Biochemist: The target is Type II secretion system protein N from Vibrio.

Target sequence: MLSAKGSQSSNQVSSEFSASVTPNRQYQSEAWFKPEDEFPNGMRQQLSWLGNPDGQGRYSFNYQGRF

Starting minibinder sequence: GKFTYTFTLSSDDDDEEKLLSLKHSIADAITEKIKKALPGVPITIEEDGNTVTIDADLDLADQLVVTGIIEDTILEELKKAA

Structure prediction before any mutation:
Amino acid sequence: MLSAKGSQSSNQVSSEFSASVTPNRQYQSEAWFKPEDEFPNGMRQQLSWLGNPDGQGRYSFNYQGRF
Amino acid sequence: GKFTYTFTLSSDDDDEEKLLSLKHSIADAITEKIKKALPGVPITIEEDGNTVTIDADLDLADQLVVTGIIEDTILEELKKAA
């Protein structure tokens, strides 16, 4: 199994990413991001299209499949 | 603003040569794709062990573009190496 973990931060956004692939060609990826203090207020309203954030303000995504 | 993205590779067999080779492939692909998407934008890419760090001064729109490039390239290269 090959895996990667990534993270990003800035005054506007923080995020975390993980991915893995298996020898039988299955993959999984997960990510979250969180708007930080300098995230533009006009864009905050558009985040509602992504669903509800968790108790820490994070929007999470999960993808998986065969390739 | 200041943008920093750091990622680390791992495998369950702990093959260091394989991980370093994969890290180089990912870093090279990321470099080429970011330069194509954001021509003339200064970007620093550093490699240390199984870790790669990307630093730049980017507005929010470009931060989202670069993050997408990095994460899509990571997954693409993991799939090729599987």

Structural biologist: All structures and binding changes here are computed predictions, not laboratory measurements.

Biochemist: Does the binder mutant S10->A lose or gain affinity relative to the start?

Structural biologist: Neither, by prediction. Binder S10, in the first strand, hydrogen bonds to target S3 backbone to backbone, and alanine does the same. The starting design remains the running best.

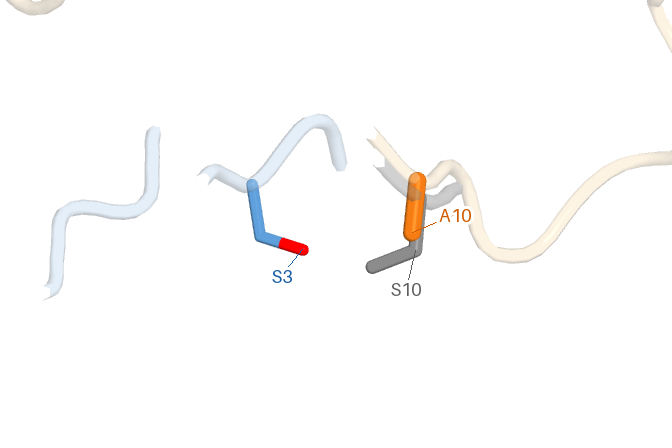
S10->A beside target S3, with the old side chain gray, the new one orange and target residues blue. Dashes in these pictures mark polar contacts in a single prediction; the description keeps to bonds found in a majority of the models.

Biochemist: Is T67->I/E71->Q likely to harm binding?

Structural biologist: No, it is predicted to help, and it becomes the running best. In the binder's second helix, T67 only grazes target Q8, whereas isoleucine packs against it. Binder position 71 rests on target F17 either way. Binder L60 also gains target V13, while binder Y5 loses target S7. Fuller nonpolar packing may help, as may removing a charge beside an aromatic ring, but neither substitution can be credited alone.

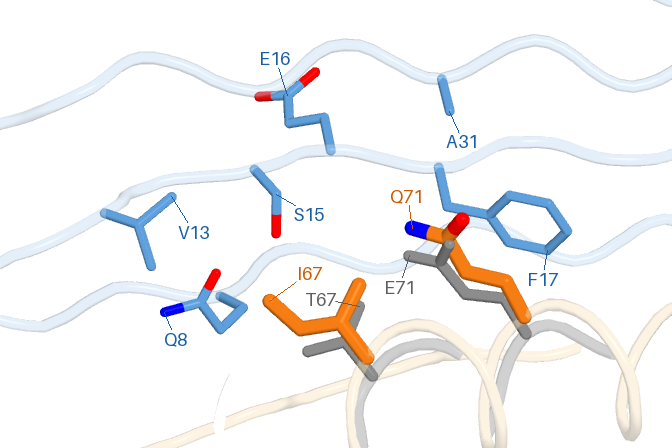
T67->I/E71->Q with target Q8, V13, S15, E16, F17 and A31.

Biochemist: How is binding affected by S10->Y/Q63->Y?

Structural biologist: Negatively, in the prediction. Binder Y10 keeps the backbone bond and adds packing against target K5. In the second helix, binder Y63 trades glutamine's hydrogen bonds to target S10 and Q12 for contact with target V13. Binder T4, L60 and I67 also lose contacts. The missing polar bonds are a plausible cause, though the pair doesn't isolate it.

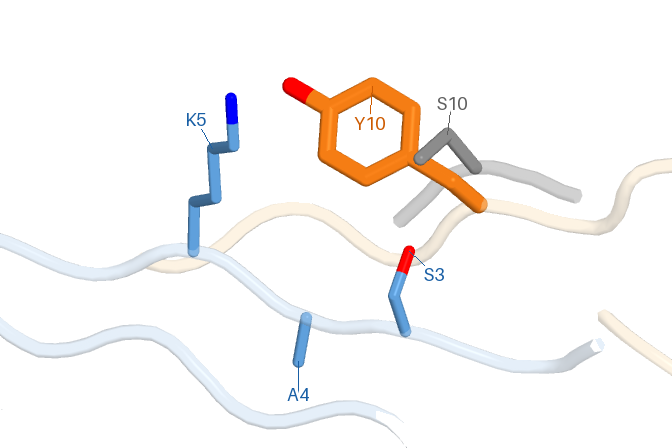
S10->Y with target S3, A4 and K5.

Biochemist: Is the T4->V mutant a poorer binder than the running best?

Structural biologist: No, it is modelled as equivalent, so threonine stays. Binder T4, in the first strand, makes a backbone hydrogen bond to target S9. Valine only brushes target S7, Q8 and S9, suggesting that this end of the pairing can loosen at little cost.

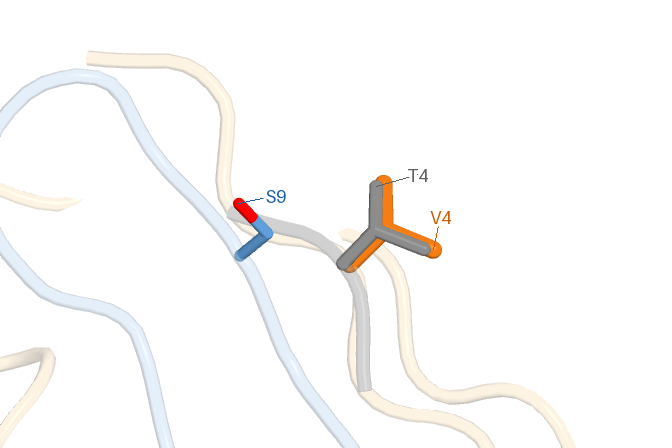
T4->V with target S9.

Biochemist: In short, what is the expected effect of E16->L?

Structural biologist: No effect is expected, and it isn't kept. Neither side chain at this first-helix position holds a consistent contact with the target, although binder L22 now meets target L2.

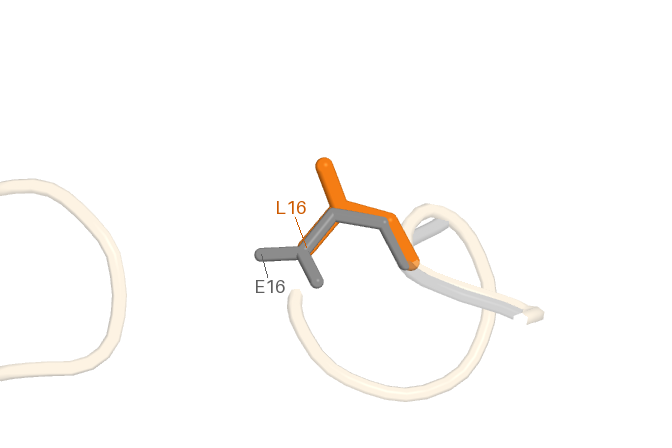
E16->L, with no target residue close enough to be drawn.

Biochemist: What outcome is expected for I67->N/K79->F relative to the running best?

Structural biologist: Predicted binding is impaired. Binder N67 replaces packing against target Q8 with hydrogen bonds to target Q8 and S15. Further along the second helix, binder F79 keeps lysine's contacts with target Y27 and F67 and adds target V21, while binder L75 shifts from target Y27 to F17. The new bonds may not repay the cost of stripping water from asparagine, or the ring may disturb its neighbours.

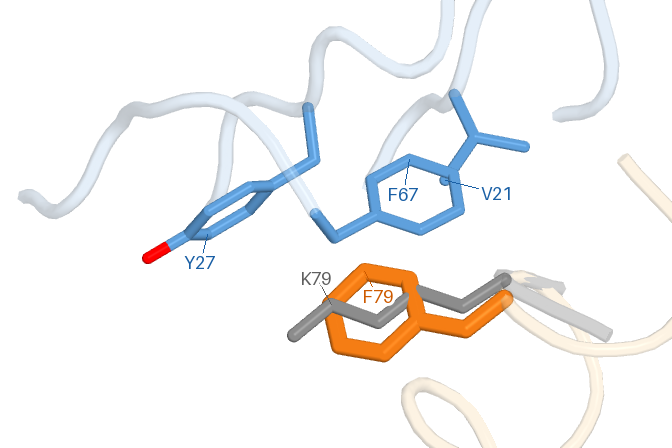
K79->F with target V21, Y27 and F67.

Biochemist: Does T4->V/A82->N lose or gain affinity?

Structural biologist: Neither gain nor loss is predicted. Binder V4 again loses the backbone bond to target S9. At the binder's C-terminus, N82 keeps alanine's packing against target V21 and F67 and adds a hydrogen bond to the backbone of target T22. Neither substitution is carried forward.

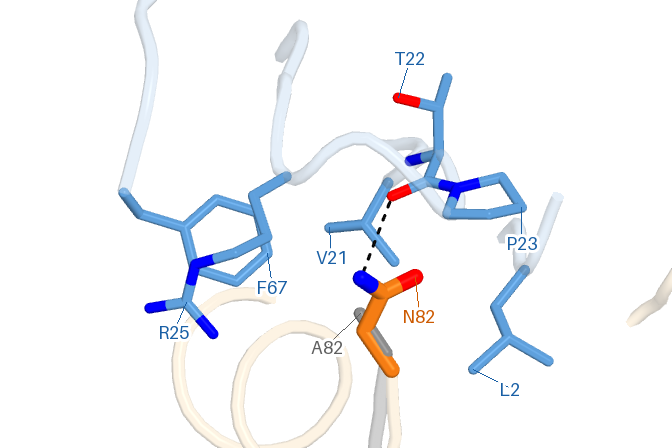
A82->N with target L2, V21, T22, P23, R25 and F67.

Biochemist: Is T4->V/Q71->N likely to be harmful?

Structural biologist: No, it is predicted to be neutral, and the running best stands. This time binder V4 retains the backbone bond to target S9, so valine doesn't preclude it. Binder N71 still lies against target F17, where a shorter amide seems sufficient.

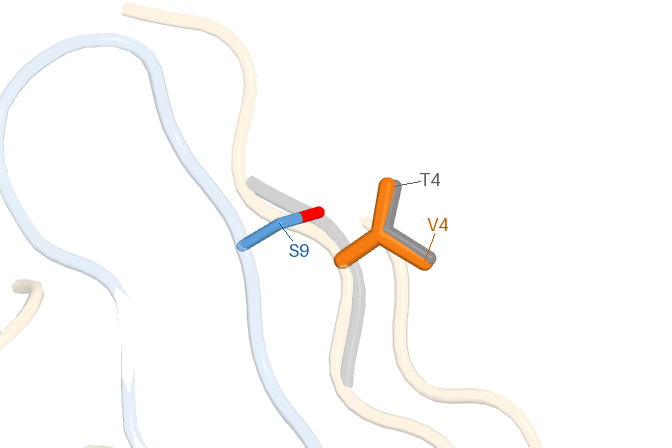
T4->V beside target S9.

Biochemist: How does S10->A affect binding on the current running best?

Structural biologist: It doesn't really, by prediction, so serine stays. The backbone bond to target S3 persists, and a new contact between binder L22 and target L2 brings no evident benefit.

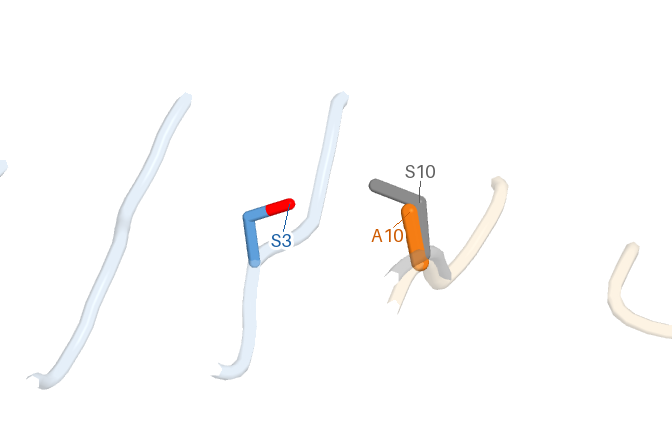
S10->A with target S3.

Biochemist: Is the L60->A mutant a poorer binder than the running best?

Structural biologist: No, it is predicted to bind better, and it becomes the running best. Binder L60, in the second helix, sits against target Q12, V13, F39, P40 and M43. Alanine keeps all but V13. Meanwhile binder A61 reaches target M43, and binder L64 reaches target F33 and F39. I infer that the smaller side chain lets the helix settle against this hydrophobic patch.

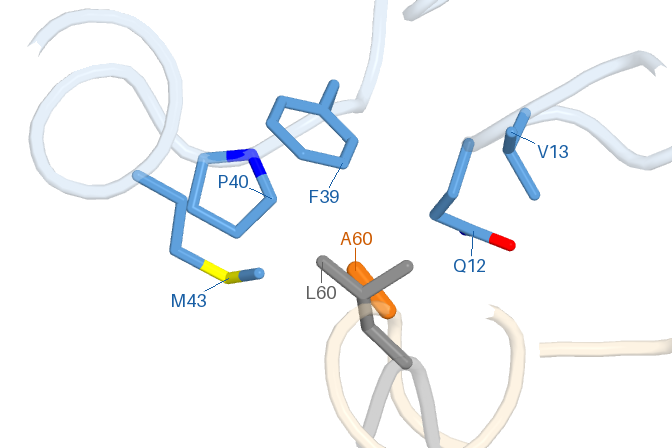
L60->A with target Q12, V13, F39, P40 and M43.

Biochemist: Briefly, what should L64->F/L75->E do to binding?

Structural biologist: It is expected to diminish binding. Both sit in the second helix. Binder F64 keeps target F33 and F39 and adds target V13 and M43, but binder A61 loses its contact with that methionine. Binder E75 still packs against target Y27 and adds a hydrogen bond to it. Crowding by the ring or partial burial of the new charge could be responsible.

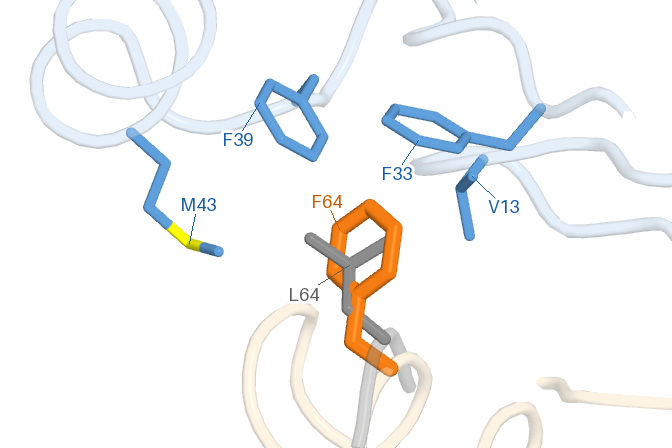
L64->F with target V13, F33, F39 and M43.

Biochemist: How is S10->A/K18->R expected to compare with the running best?

Structural biologist: It is computed to be comparable, and isn't kept. Binder A10 preserves the backbone bond to target S3. In the first helix, binder K18 has no lasting target contact, whereas arginine reaches target L2. Binder T4 loses its bond to target S9.

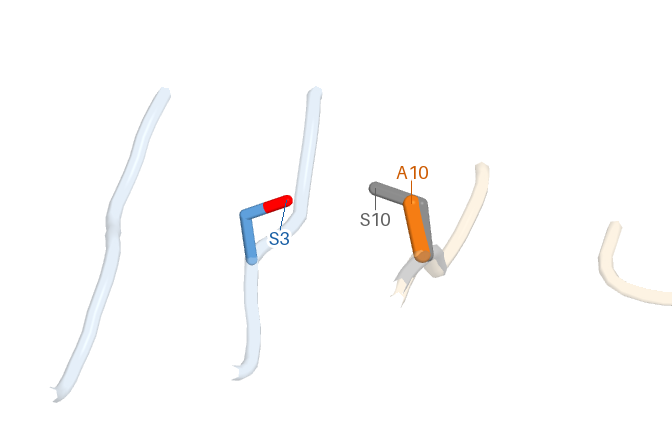
S10->A beside target S3.

Biochemist: Does K18->R alone lose or gain affinity?

Structural biologist: Neither, as modelled, so lysine stays. Arginine again meets target L2, while binder L78 loses target S3. Reaching target L2 appears to offer little.

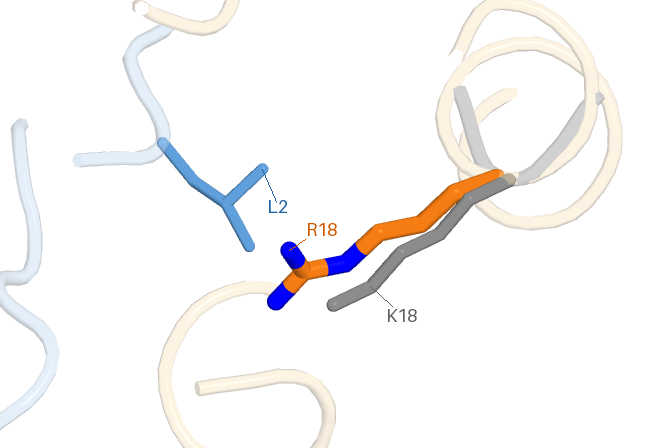
K18->R with target L2.

Biochemist: Is S10->A/T44->V likely to hurt binding?

Structural biologist: No, the prediction is neutral, and neither is retained. Binder A10 still pairs with target S3, and binder position 44, in the second strand, has no stable target contact before or after. The bond from binder T4 to target S9 drops out without apparent cost.

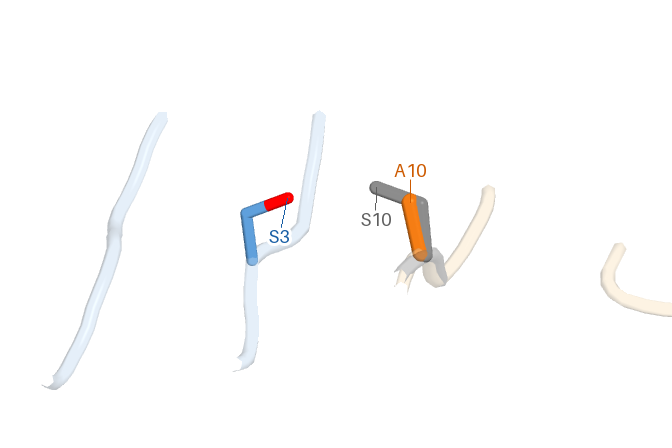
S10->A with target S3.

Biochemist: How is binding affected by Y5->N/K79->L?

Structural biologist: Very negatively, the prediction says. Binder Y5, in the first strand, lies over target G6 and Q8. Asparagine keeps only Q8, and binder T4 loses its backbone bond. Binder L79 retains lysine's contacts with target Y27 and F67. Glycine leaves room that a ring can fill, so losing tyrosine is a plausible cause, but leucine may contribute.

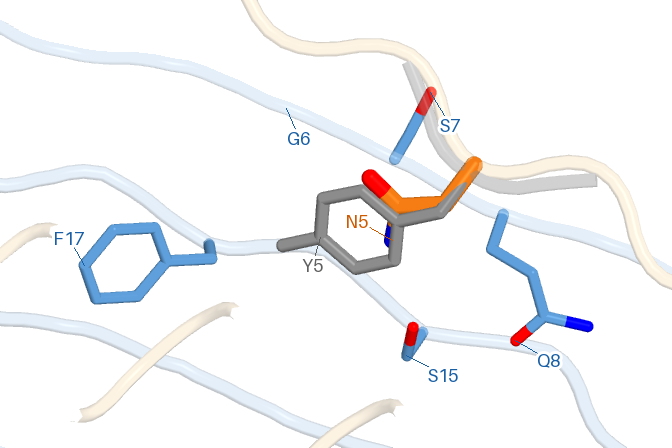
Y5->N with target G6, S7, Q8, S15 and F17.

Biochemist: What is expected of S10->A now that the running best carries A60?

Structural biologist: Predicted binding is comparable, and serine stays. The bond to target S3 survives once more, as it requires only backbone atoms.

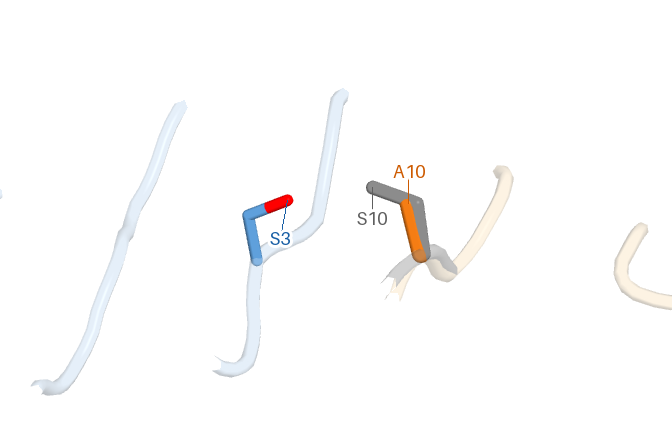
S10->A beside target S3.

Biochemist: Is the K79->N mutant a poorer binder, in short?

Structural biologist: Yes, it is expected to diminish binding greatly. Binder K79 packs against target Y27 and F67, but asparagine reaches only F67, and binder A82 loses its own contact with that ring. Lysine's long hydrocarbon stem probably spans these aromatics in a way that a short polar side chain cannot.

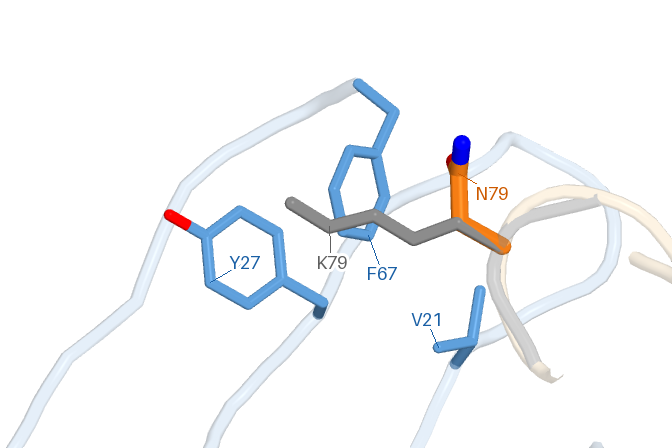
K79->N with target V21, Y27 and F67.

Biochemist: What is the expected outcome of G1->S/K18->R against the running best?

Structural biologist: Comparable binding is predicted, so neither is kept. Binder position 1 only skims target Q12 as either residue, and binder R18 again meets target L2. The backbone of binder A60 gains a hydrogen bond to target Q12, while binder L78 loses target S3.

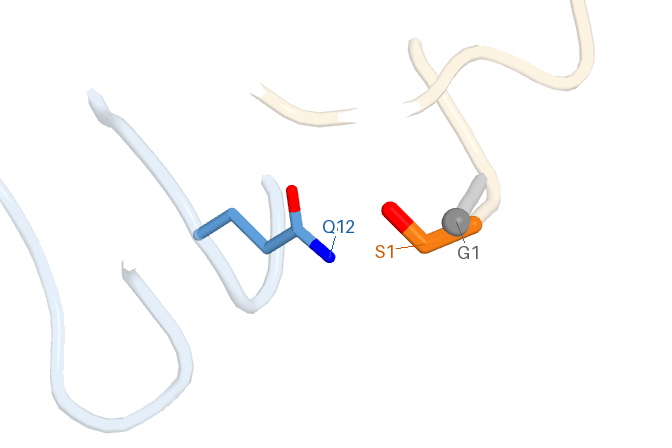
G1->S with target Q12.

Biochemist: Does K2->N/S10->F lose or gain affinity?

Structural biologist: Neither, by prediction, and the running best stands. Binder position 2, in the first strand, only brushes target S9 and S10 either way. Binder F10 keeps the backbone bond to target S3 and adds packing against target K5, as tyrosine does. That tolerance of a ring points to Q63->Y as the likelier problem in S10->Y/Q63->Y.

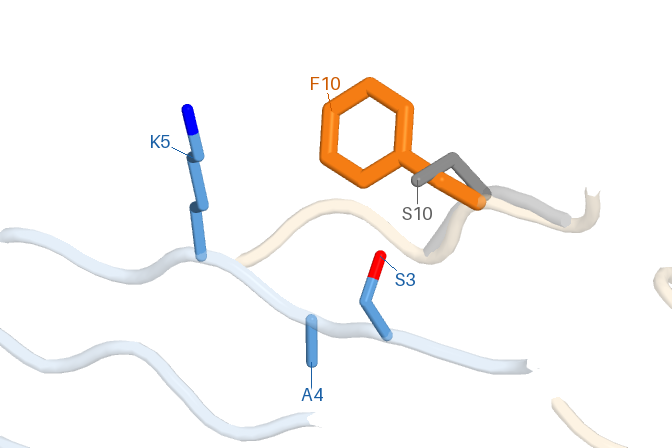
S10->F with target S3, A4 and K5.

Biochemist: Which design is best overall?

Structural biologist: The one carrying L60->A/T67->I/E71->Q. It is predicted to bind far better than the start, with a confidently modelled interface.

Final sequence: GKFTYTFTLSSDDDDEEKLLSLKHSIADAITEKIKKALPGVPITIEEDGNTVTIDADLDAADQLVVIGIIQDTILEELKKAA

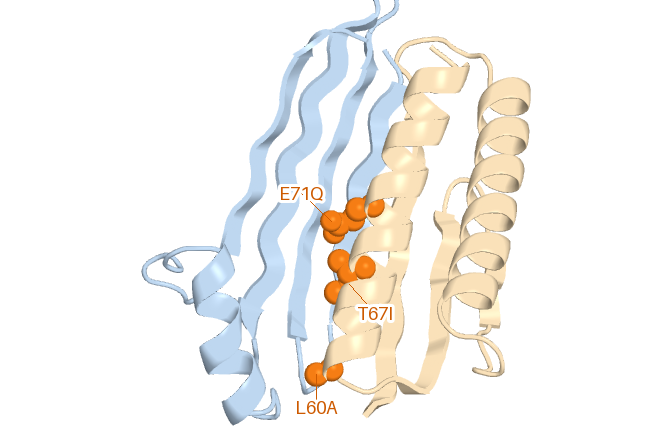
The final complex, with the target pale blue, the binder pale orange and side chains that differ from the start as orange spheres.

Biochemist: What does this target want from a binder?

Structural biologist: The predictions favor a binder strand paired backbone to backbone with target S3, K5, S7 and, less consistently, S9, with binder D12 holding target M1. Binder position 10 accepts serine, alanine or phenylalanine, while the ring of binder Y5 over target G6 looks worth keeping.

Along the binder's second helix, they favor a small residue at 60, leucine at 64 against target F33 and F39, and glutamine at 63 bonding to target S10 and Q12. Isoleucine at 67 and a neutral amide at 71 are favored together, facing target Q8 and F17 respectively. Binder I74, L75, L78 and the long K79 cover the patch formed by target F17, A19, V21, Y27 and F67.

The clearest thing to avoid is asparagine at binder position 79. Paired substitutions also cast doubt on asparagine at 5 or 67, rings at 63 or 64, glutamate at 75, and leucine or phenylalanine at 79. Extra contacts at the margins, such as with target L2 or T22, bring no predicted gain.